A nanobody against a bacterial four-helix bundle protein: notes on successive variants

The target was a four-helix bundle protein from bacteria, and the chain used may be one domain of a longer protein. The binder was a nanobody, a single antibody domain that meets its target mainly through three loops, CDR1, CDR2 and CDR3. Residues were numbered sequentially along each chain, not by an antibody scheme.

Target sequence: MNKITKFEDLLVWQEAMDLVESTYKIFNSSRDYGFLNQIQRSAVSIPSNIAEGYERQTSKEFVQYLYISKGSCGEYRTQLYISRRLNKIEQENFEFLLNKSQKISAMLVKLIKTRRENFS

Starting design: QVQLQESGGGLVQAGGSLRLSCAASGSTALIQVTGWYRQAPGKEREFVAGIRSFFYTYYADSVKGRFTISRDNDTVYLQMNSLKPEDTAVYYCAASRSSRALSSDEYDYWGQGTQVTVSS

Co-folded model of the target and the binder:
Amino acid sequence: MNKITKFEDLLVWQEAMDLVESTYKIFNSSRDYGFLNQIQRSAVSIPSNIAEGYERQTSKEFVQYLYISKGSCGEYRTQLYISRRLNKIEQENFEFLLNKSQKISAMLVKLIKTRRENFS
Amino acid sequence: QVQLQESGGGLVQAGGSLRLSCAASGSTALIQVTGWYRQAPGKEREFVAGIRSFFYTYYADSVKGRFTISRDNDTVYLQMNSLKPEDTAVYYCAASRSSRALSSDEYDYWGQGTQVTVSS
Repeated sequence: MNKITKFEDLLVWQEAMDLVESTYKIFNSSRDYGFLNQIQRSAVSIPSNIAEGYERQTSKEFVQYLYISKGSCGEYRTQLYISRRLNKIEQENFEFLLNKSQKISAMLVKLIKTRRENFS
Repeated sequence: QVQLQESGGGLVQAGGSLRLSCAASGSTALIQVTGWYRQAPGKEREFVAGIRSFFYTYYADSVKGRFTISRDNDTVYLQMNSLKPEDTAVYYCAASRSSRALSSDEYDYWGQGTQVTVSS
């Protein structure tokens, strides 16, 4: 089992970084810069909030940032649905990003549950 | 959907170097892991090196310190230094849609291979 000694060791952070890269690649040719800016910002917020929470002093603070990260997952997923409805993304790419964002959200739930057990 | 094209193979003297390239085309945003496998005559295909989309690198023990995997956009490179006769094999590029591709059956796409021959 791999030790967690820094946020880069967290699997959820790694998956979130992969999501960011895929998002940038999939939307690379978009000329809808307003939408592009929004979905890129949402994607980047996911791993950024995981990292910031990890660097805070307490598990309680970490959980607060994990909830913020989970919120960014919801915002990102909404933007994916918008992009699909407006034909800004191919179906295969949409399904890939959707599934990955849902996996990340589920991983955040598990991590939050584990860290909340340390409050007592 | 994804096509992989290897290049850079050839004949080299023991102690020499070669650089293999794997160019990906098609739906490349879906690629999460790219790796190199090799197969010597009469032997099973074996893992050599892999790179995850966010630059996590993995090496077989037999090549650690001698081979370096790297990535530039949709092209993955394998720099092979201090080559030995036992490195002689057909080298295959492979790519997976899974970030946790640990065995060859988890790779979705394969190139046709490039021959590397190391003479003494």

Poses and binding outcomes alike were computed by a model, and nothing was measured, so whether any of these designs really binds is unknown. The starting design had no pose the model was sure of, so no contact could be assigned to any of its residues. It served as the first reference. Each variant was built on the reference of the moment and replaced it only if predicted to bind better.

The first variant carried three substitutions: A to N at position 29 in CDR1, and R to A at position 52 and Y to W at position 56, both in CDR2. From what the model said, this set likely diminished binding, and the starting design stayed the reference. The changes added a polar group at 29, removed a positive charge at 52 and enlarged an aromatic ring at 56. Neither design was placed reliably, so the contacts could not say which change mattered.

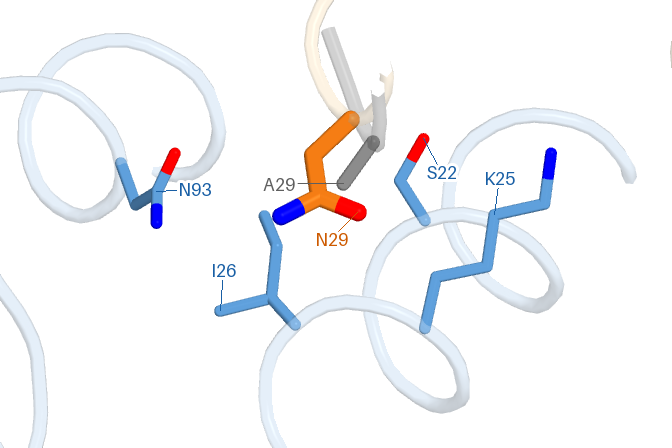
Close-up of A29N, with the old side chain in gray, the new one in orange and target residues S22, K25, I26 and N93 in blue. Each close-up shows one of several predicted models, with close polar atoms joined by dashes; the text counts only contacts that most of the models share.

The next variant paired L to I at position 30 in CDR1 with R to K at position 52 in CDR2. Under these substitutions, predicted binding was worse, and the reference did not change. Both were mild on paper: isoleucine is as greasy as leucine but branched differently, and lysine keeps arginine's positive charge on a differently shaped end. The pose remained uncertain, so the loss had no visible cause.

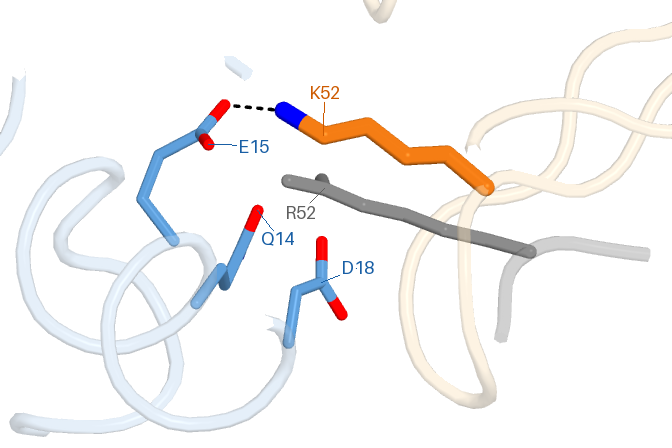
Close-up of R52K beside target residues Q14, E15 and D18.

A single substitution followed, Q to N at position 32 in CDR1. Predicted binding after it was worse than that of the reference, which was kept. Asparagine carries the same amide group as glutamine on a shorter side chain, so reach was the main thing altered. No dependable contact was seen at this position before or after, which left the result unexplained.

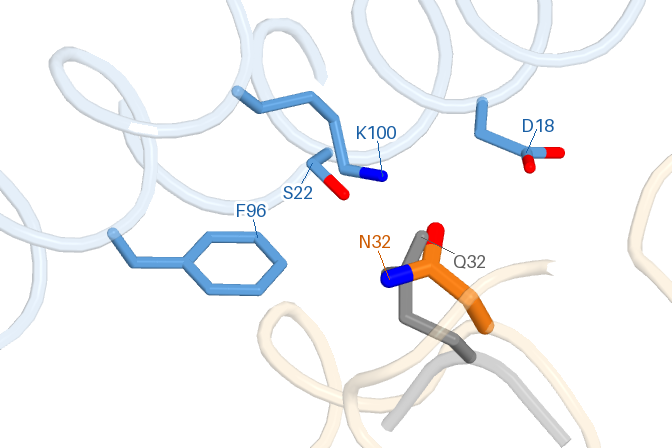
Close-up of Q32N beside target residues D18, S22, F96 and K100.

Next came R to S at position 100 in CDR3. The variant looked, to the model, like neither a better nor a worse binder than the reference, and it was not carried forward. A long, charged side chain had been swapped for a small polar one at no predicted cost. That suggested the arginine was doing little in this design, though no trusted pose was available to confirm it.

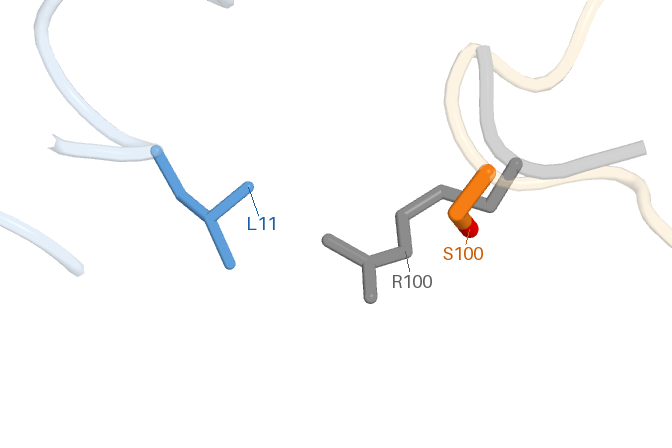
Close-up of R100S, with target residue L11 drawn.

Substitutions: A to Y at position 29, Y to T at position 56 and R to Q at position 100; predicted binding call: weakened relative to the reference. The starting design was retained. CDR1 had gained a large aromatic ring, CDR2 had lost one, and CDR3 had given up a charge. With no reliable placement on either side of the comparison, the blame could not be divided among the three.

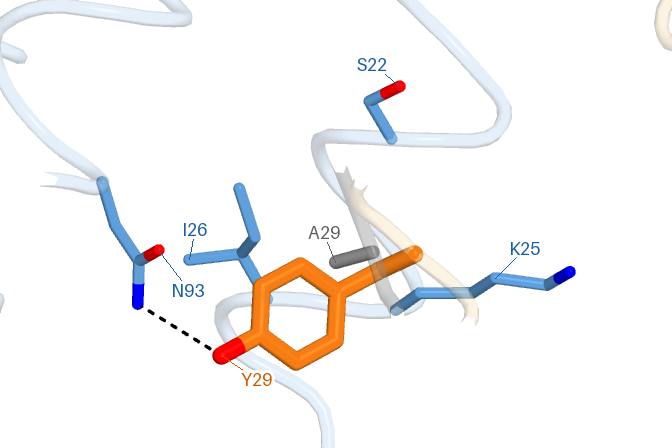
Close-up of A29Y beside target residues S22, K25, I26 and N93.

Another triple variant combined A to L at position 29, L to T at position 30 and S to Y at position 99 in CDR3. From the model's output, these substitutions likely diminished binding, and the reference stood. Within CDR1 the greasy side chain had in effect moved from position 30 to its neighbor, while CDR3 gained a bulky ring. Again no contact was certain enough to account for the drop.

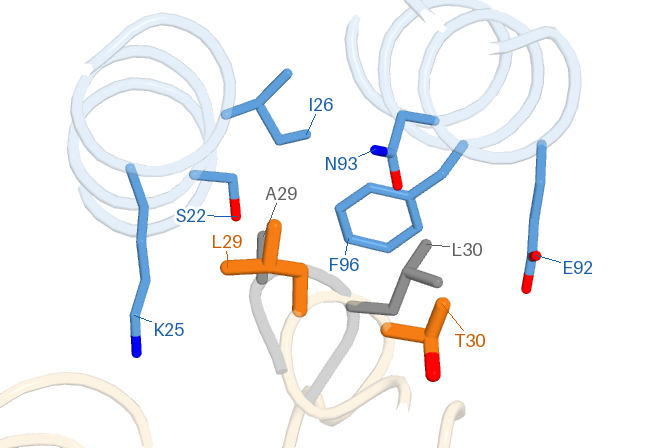
Close-up of A29L and L30T beside target residues S22, K25, I26, E92, N93 and F96.

The variant after that held S to R at position 27 in CDR1, F to D at position 54 in CDR2 and S to F at position 99 in CDR3. Under this set, predicted binding was worse, and work continued from the same reference. The change at 54 was the most drastic, replacing a large aromatic side chain with a small acidic one. The three were not separated, and the uncertain poses gave no reason for the result.

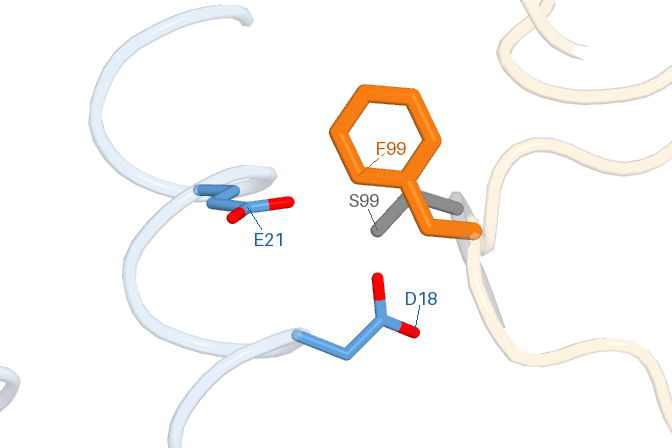
Close-up of S99F beside target residues D18 and E21, with the old binder laid onto the new pose.

Y to S at position 56 and S to G at position 99 were then tried together. Predicted binding after the pair was worse than that of the reference, which was left as it was. Both substitutions stripped away side chain, a whole aromatic ring at 56 and a hydroxyl at 99. Neither position had an assignable contact in either design, so the cause stayed open.

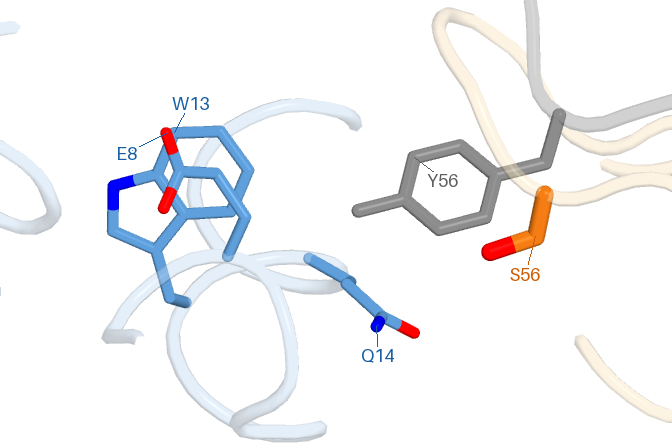
Close-up of Y56S beside target residues E8, W13 and Q14.

The following variant joined Y to R at position 56 with R to S at position 100. It looked, by prediction, like a better binder than the reference, and it became the new one. Contacts could now be read. R56 lay against W13 and Q14 of the target, hydrogen-bonded to the backbone of Q14 and formed a salt bridge with D18, while S100 had no lasting contact. Since R100S alone had made no predicted difference, the gain probably depended on R56, whose positive charge suits an acidic neighbor, though Y56R was not tested by itself.

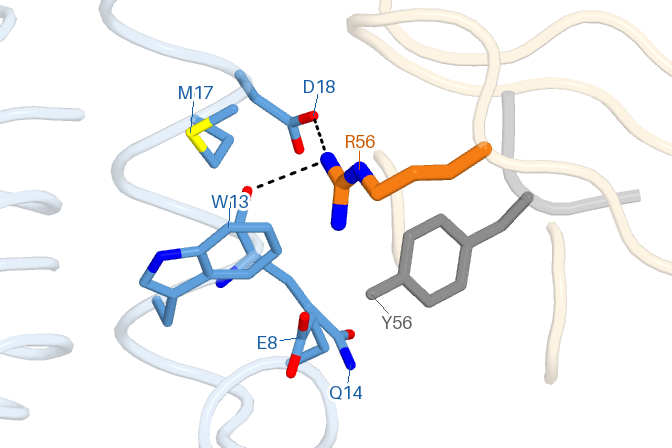
Close-up of Y56R beside target residues E8, W13, Q14, M17 and D18.

On this new reference, position 32 was changed from Q to N once more. Substitution: Q32N; predicted binding call: improved relative to the reference. It was carried forward. Q32 had hydrogen-bonded to S22 and K100 and rested on F96 and K100; N32 kept both hydrogen bonds and sat against D18 instead. Nearby, S99 gained a hydrogen bond to D18, while R56 gave up its salt bridge there and shifted its hydrogen bond from the backbone of Q14 to that of E8. The shorter amide may simply have fitted better here, yet the same substitution had been predicted to hurt the starting design, so its value depended on its surroundings.

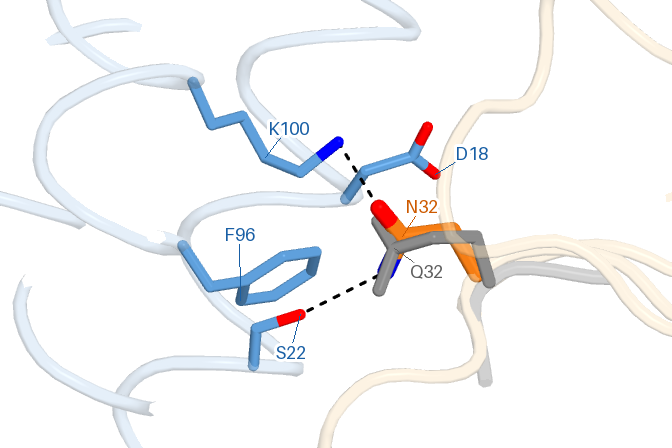
Close-up of Q32N in the newer reference, beside target residues D18, S22, F96 and K100.

Three substitutions came next: S to N at position 27 in CDR1, with S to D at position 98 and S to G at position 99 in CDR3. From what the model said, they likely enhanced binding by a large margin, and the variant became the reference. S27 had only grazed E92, whereas N27 hydrogen-bonded to E92 and N93. S98 had made slight contact with K103; D98 formed a salt bridge with it, despite lying near the like charge of E15. G99 gave up the serine's hydrogen bonds to E15 and D18. The new polar and charged pairings plausibly outweighed that loss, but the three effects were never separated.

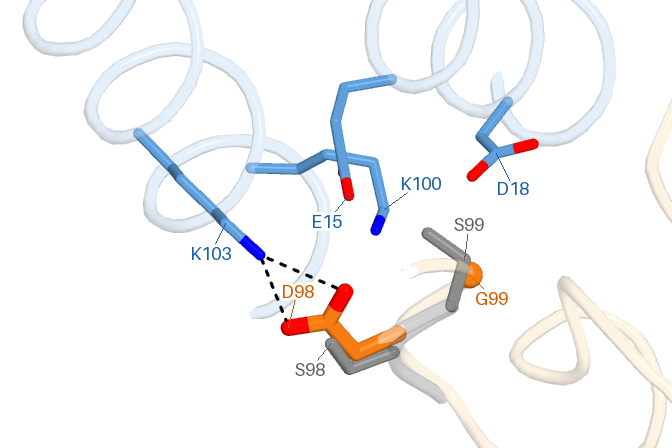
Close-up of S98D and S99G beside target residues E15, D18, K100 and K103.

N to Y at position 32 was combined with R to Q at position 52. Under the two substitutions, predicted binding was far worse, and the reference was kept. N32 had rested on D18 and hydrogen-bonded to S22 and K100. R52 had hydrogen-bonded to Q14, packed against Q14 and D18, and formed salt bridges with E15 and D18. The variant had no trustworthy pose. Glutamine is uncharged and cannot replace those salt bridges, a likely part of the loss, but the share owed to the bulkier tyrosine was unclear.

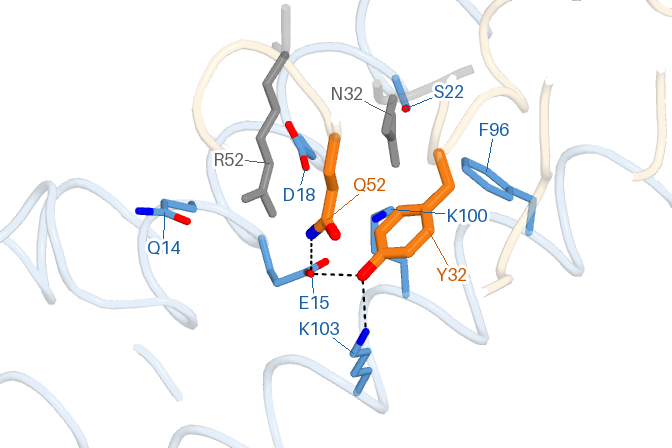
Close-up of N32Y and R52Q beside target residues Q14, E15, D18, S22, F96, K100 and K103.

R to A at position 52 was then tried alone. Predicted binding after it was far worse than that of the reference, which remained in place. A52 held no steady contact, so the hydrogen bond to Q14 and the salt bridges to E15 and D18 were gone. R56 moved to pack against Q14 and form its own salt bridge with D18, but this did not rescue the prediction. The likely reason was the loss of a long, positively charged side chain between two acidic residues.

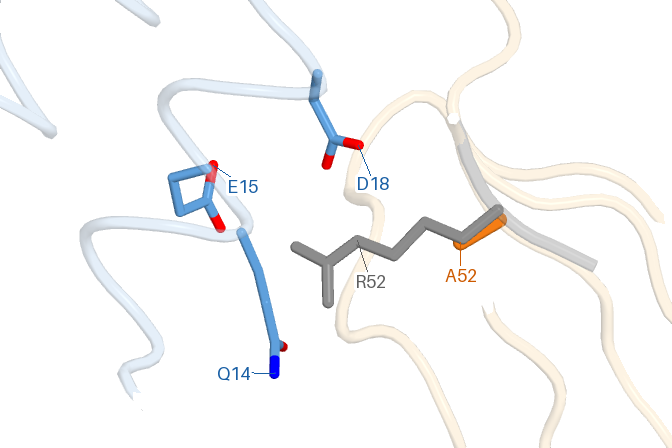
Close-up of R52A beside target residues Q14, E15 and D18.

Two other CDR2 positions were changed together, F to G at 55 and Y to R at 58. The variant looked, in the model, like neither a better nor a worse binder than the reference, and it was not adopted. F55 had made no steady contact and Y58 had only brushed Q14, so there was probably little to lose. S53 lost its hydrogen bond to the backbone of D18, while A29 came to rest on I26. Opposing effects of the two substitutions could not be excluded.

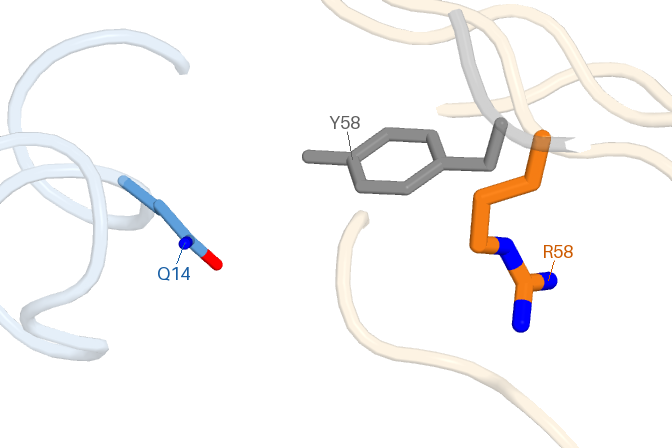
Close-up of Y58R, with target residue Q14 drawn.

Substitution: F to D at position 54; predicted binding call: greatly weakened relative to the reference, which stayed. F54 had packed on M17, V20 and E21 of the target, and its backbone had hydrogen-bonded to E21. The variant had no confident placement, and none of those contacts could be assigned to D54. A small, acidic side chain is a poor substitute for a broad greasy ring against methionine and valine, which probably explains the loss.

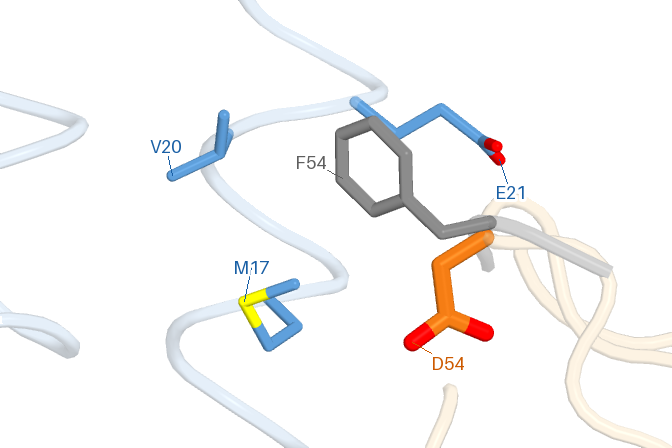
Close-up of F54D beside target residues M17, V20 and E21, with the variant laid onto the earlier design's pose.

A to G at position 101 in CDR3 removed a single methyl group. From the model's output, this substitution likely diminished binding by a large margin, and the reference was unchanged. Position 101 had no steady target contact before or after. Elsewhere, A29 settled on I26 and R56 on Q14, while the backbone hydrogen bond from F54 to E21 disappeared. These shifts do not clearly explain so large a drop; glycine's extra flexibility may have loosened the loop, but that is only a guess.

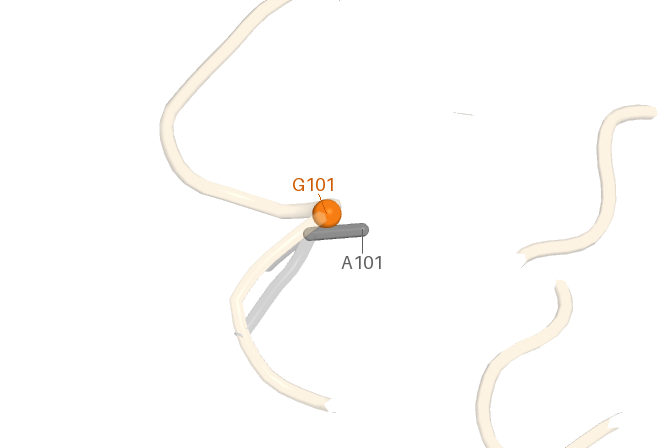
Close-up of A101G, where no target residue is close enough to be drawn.

R to Y at position 56 was paired with S to Q at position 100. Under these substitutions, predicted binding was far worse, and the reference held. Y56 kept the hydrogen bond to the backbone of E8 but packed on W13 and Q14 rather than on E8. Q100 gained a hydrogen bond to E15, and A29 gained contacts with S22, K25 and I26. Against this, R52 and S53 no longer packed on D18, and S53 lost its hydrogen bond to that residue's backbone. The weaker hold on D18 may have outweighed the gains, though neither substitution could be blamed alone.

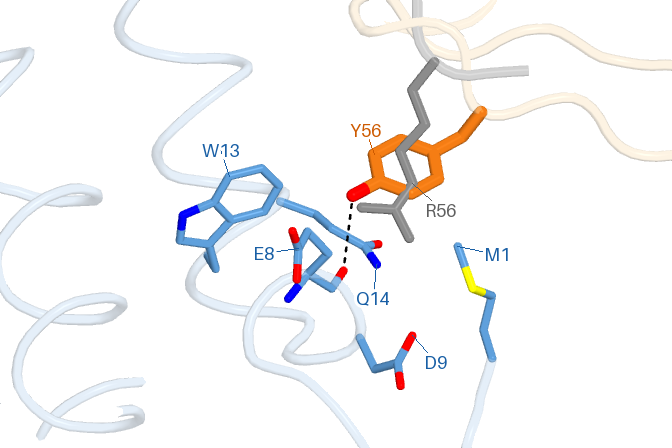
Close-up of R56Y beside target residues M1, E8, D9, W13 and Q14.

Position 58 was revisited with Y to P. Predicted binding after it was far worse than that of the reference, which was not replaced. Y58 had hardly met the target, so its own contact with Q14 was little to lose. R52 and S53 again stopped packing on D18, and S53 traded its hydrogen bond to the D18 backbone for one to E21. A29 gained contact with K25, and F55 with Q14. Proline stiffens a backbone, which may have disturbed the loop; arginine at 58, tried with F55G, had brought no such penalty.

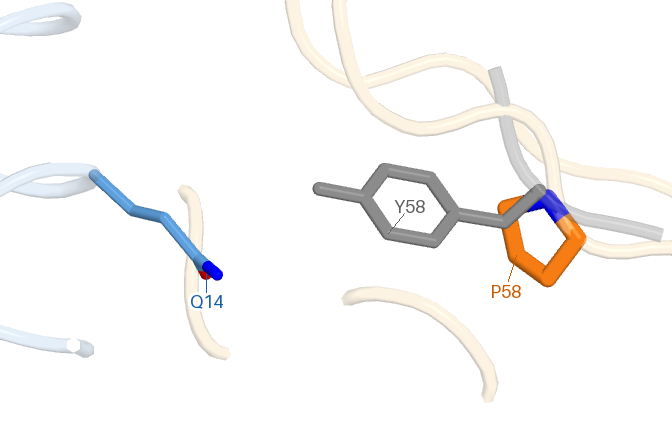
Close-up of Y58P, with target residue Q14 drawn.

The last variant held F to V at position 54, G to A at position 99 and S to R at position 100. It looked, to the model, like a far worse binder than the reference, which was kept. F54's packing on M17, V20 and E21 could no longer be assigned, nor could the light contacts of G99 with E15 and D18 or of S100 with E15 and K103. Valine is greasy but much smaller than phenylalanine, so lost coverage is a plausible contributor, though the three substitutions were not separated.

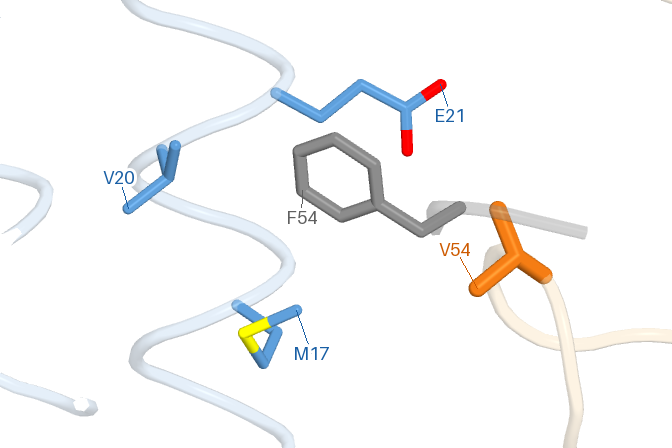
Close-up of F54V beside target residues M17, V20 and E21.

The overall best was therefore the variant that introduced S27N, S98D and S99G on top of Y56R, R100S and Q32N. It was predicted to bind far better than the starting design, and its modelled pose was confident.

Final design: QVQLQESGGGLVQAGGSLRLSCAASGNTALINVTGWYRQAPGKEREFVAGIRSFFRTYYADSVKGRFTISRDNDTVYLQMNSLKPEDTAVYYCAASRDGSALSSDEYDYWGQGTQVTVSS

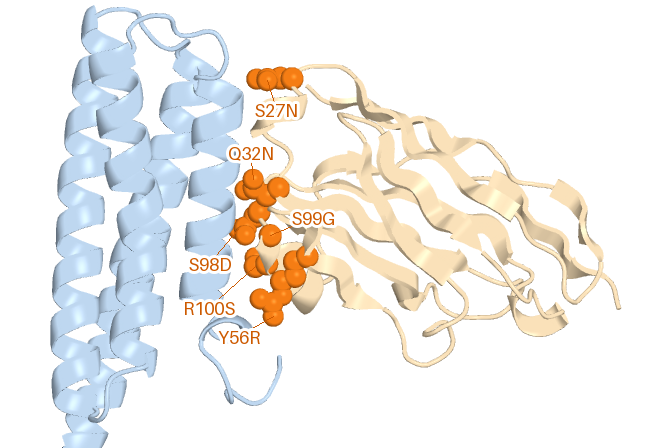
The whole final complex, with the target in pale blue, the binder in pale orange and the side chains that differ from the start as orange spheres.

Taken together, the predictions favor a binder that answers a largely acidic helical face with positive charge, and fills the greasy patch within it. R52 is the clearest case: alanine alone cost a great deal, and lysine and glutamine appeared only in losing combinations, so arginine is the side chain to keep. At 56, arginine is also favored, while the tyrosine, tryptophan, threonine and serine variants fared worse, always alongside other changes. Position 54 wants a large aromatic side chain over M17 and V20; aspartate failed alone, and valine failed in company.

Around this core, S53 holds D18, and L30 packs on E92 and F96. A short amide at 32 is favored in the improved binder, reaching S22 and K100. Asparagine at 27 and aspartate at 98 suit E92, N93 and K103, but they arrived together with G99, so their separate worth is unknown. R97 packs on F96, and the framework residue R71 pairs with E21.

The predictions advise against removing the charge at 52, shrinking or acidifying 54, placing proline at 58 or trimming A101, even though 58 and 101 hardly touch the target. Positions 55 and 58 did accept glycine and arginine together. At 100, serine is adequate, and neither glutamine nor arginine came with a gain in the later reference.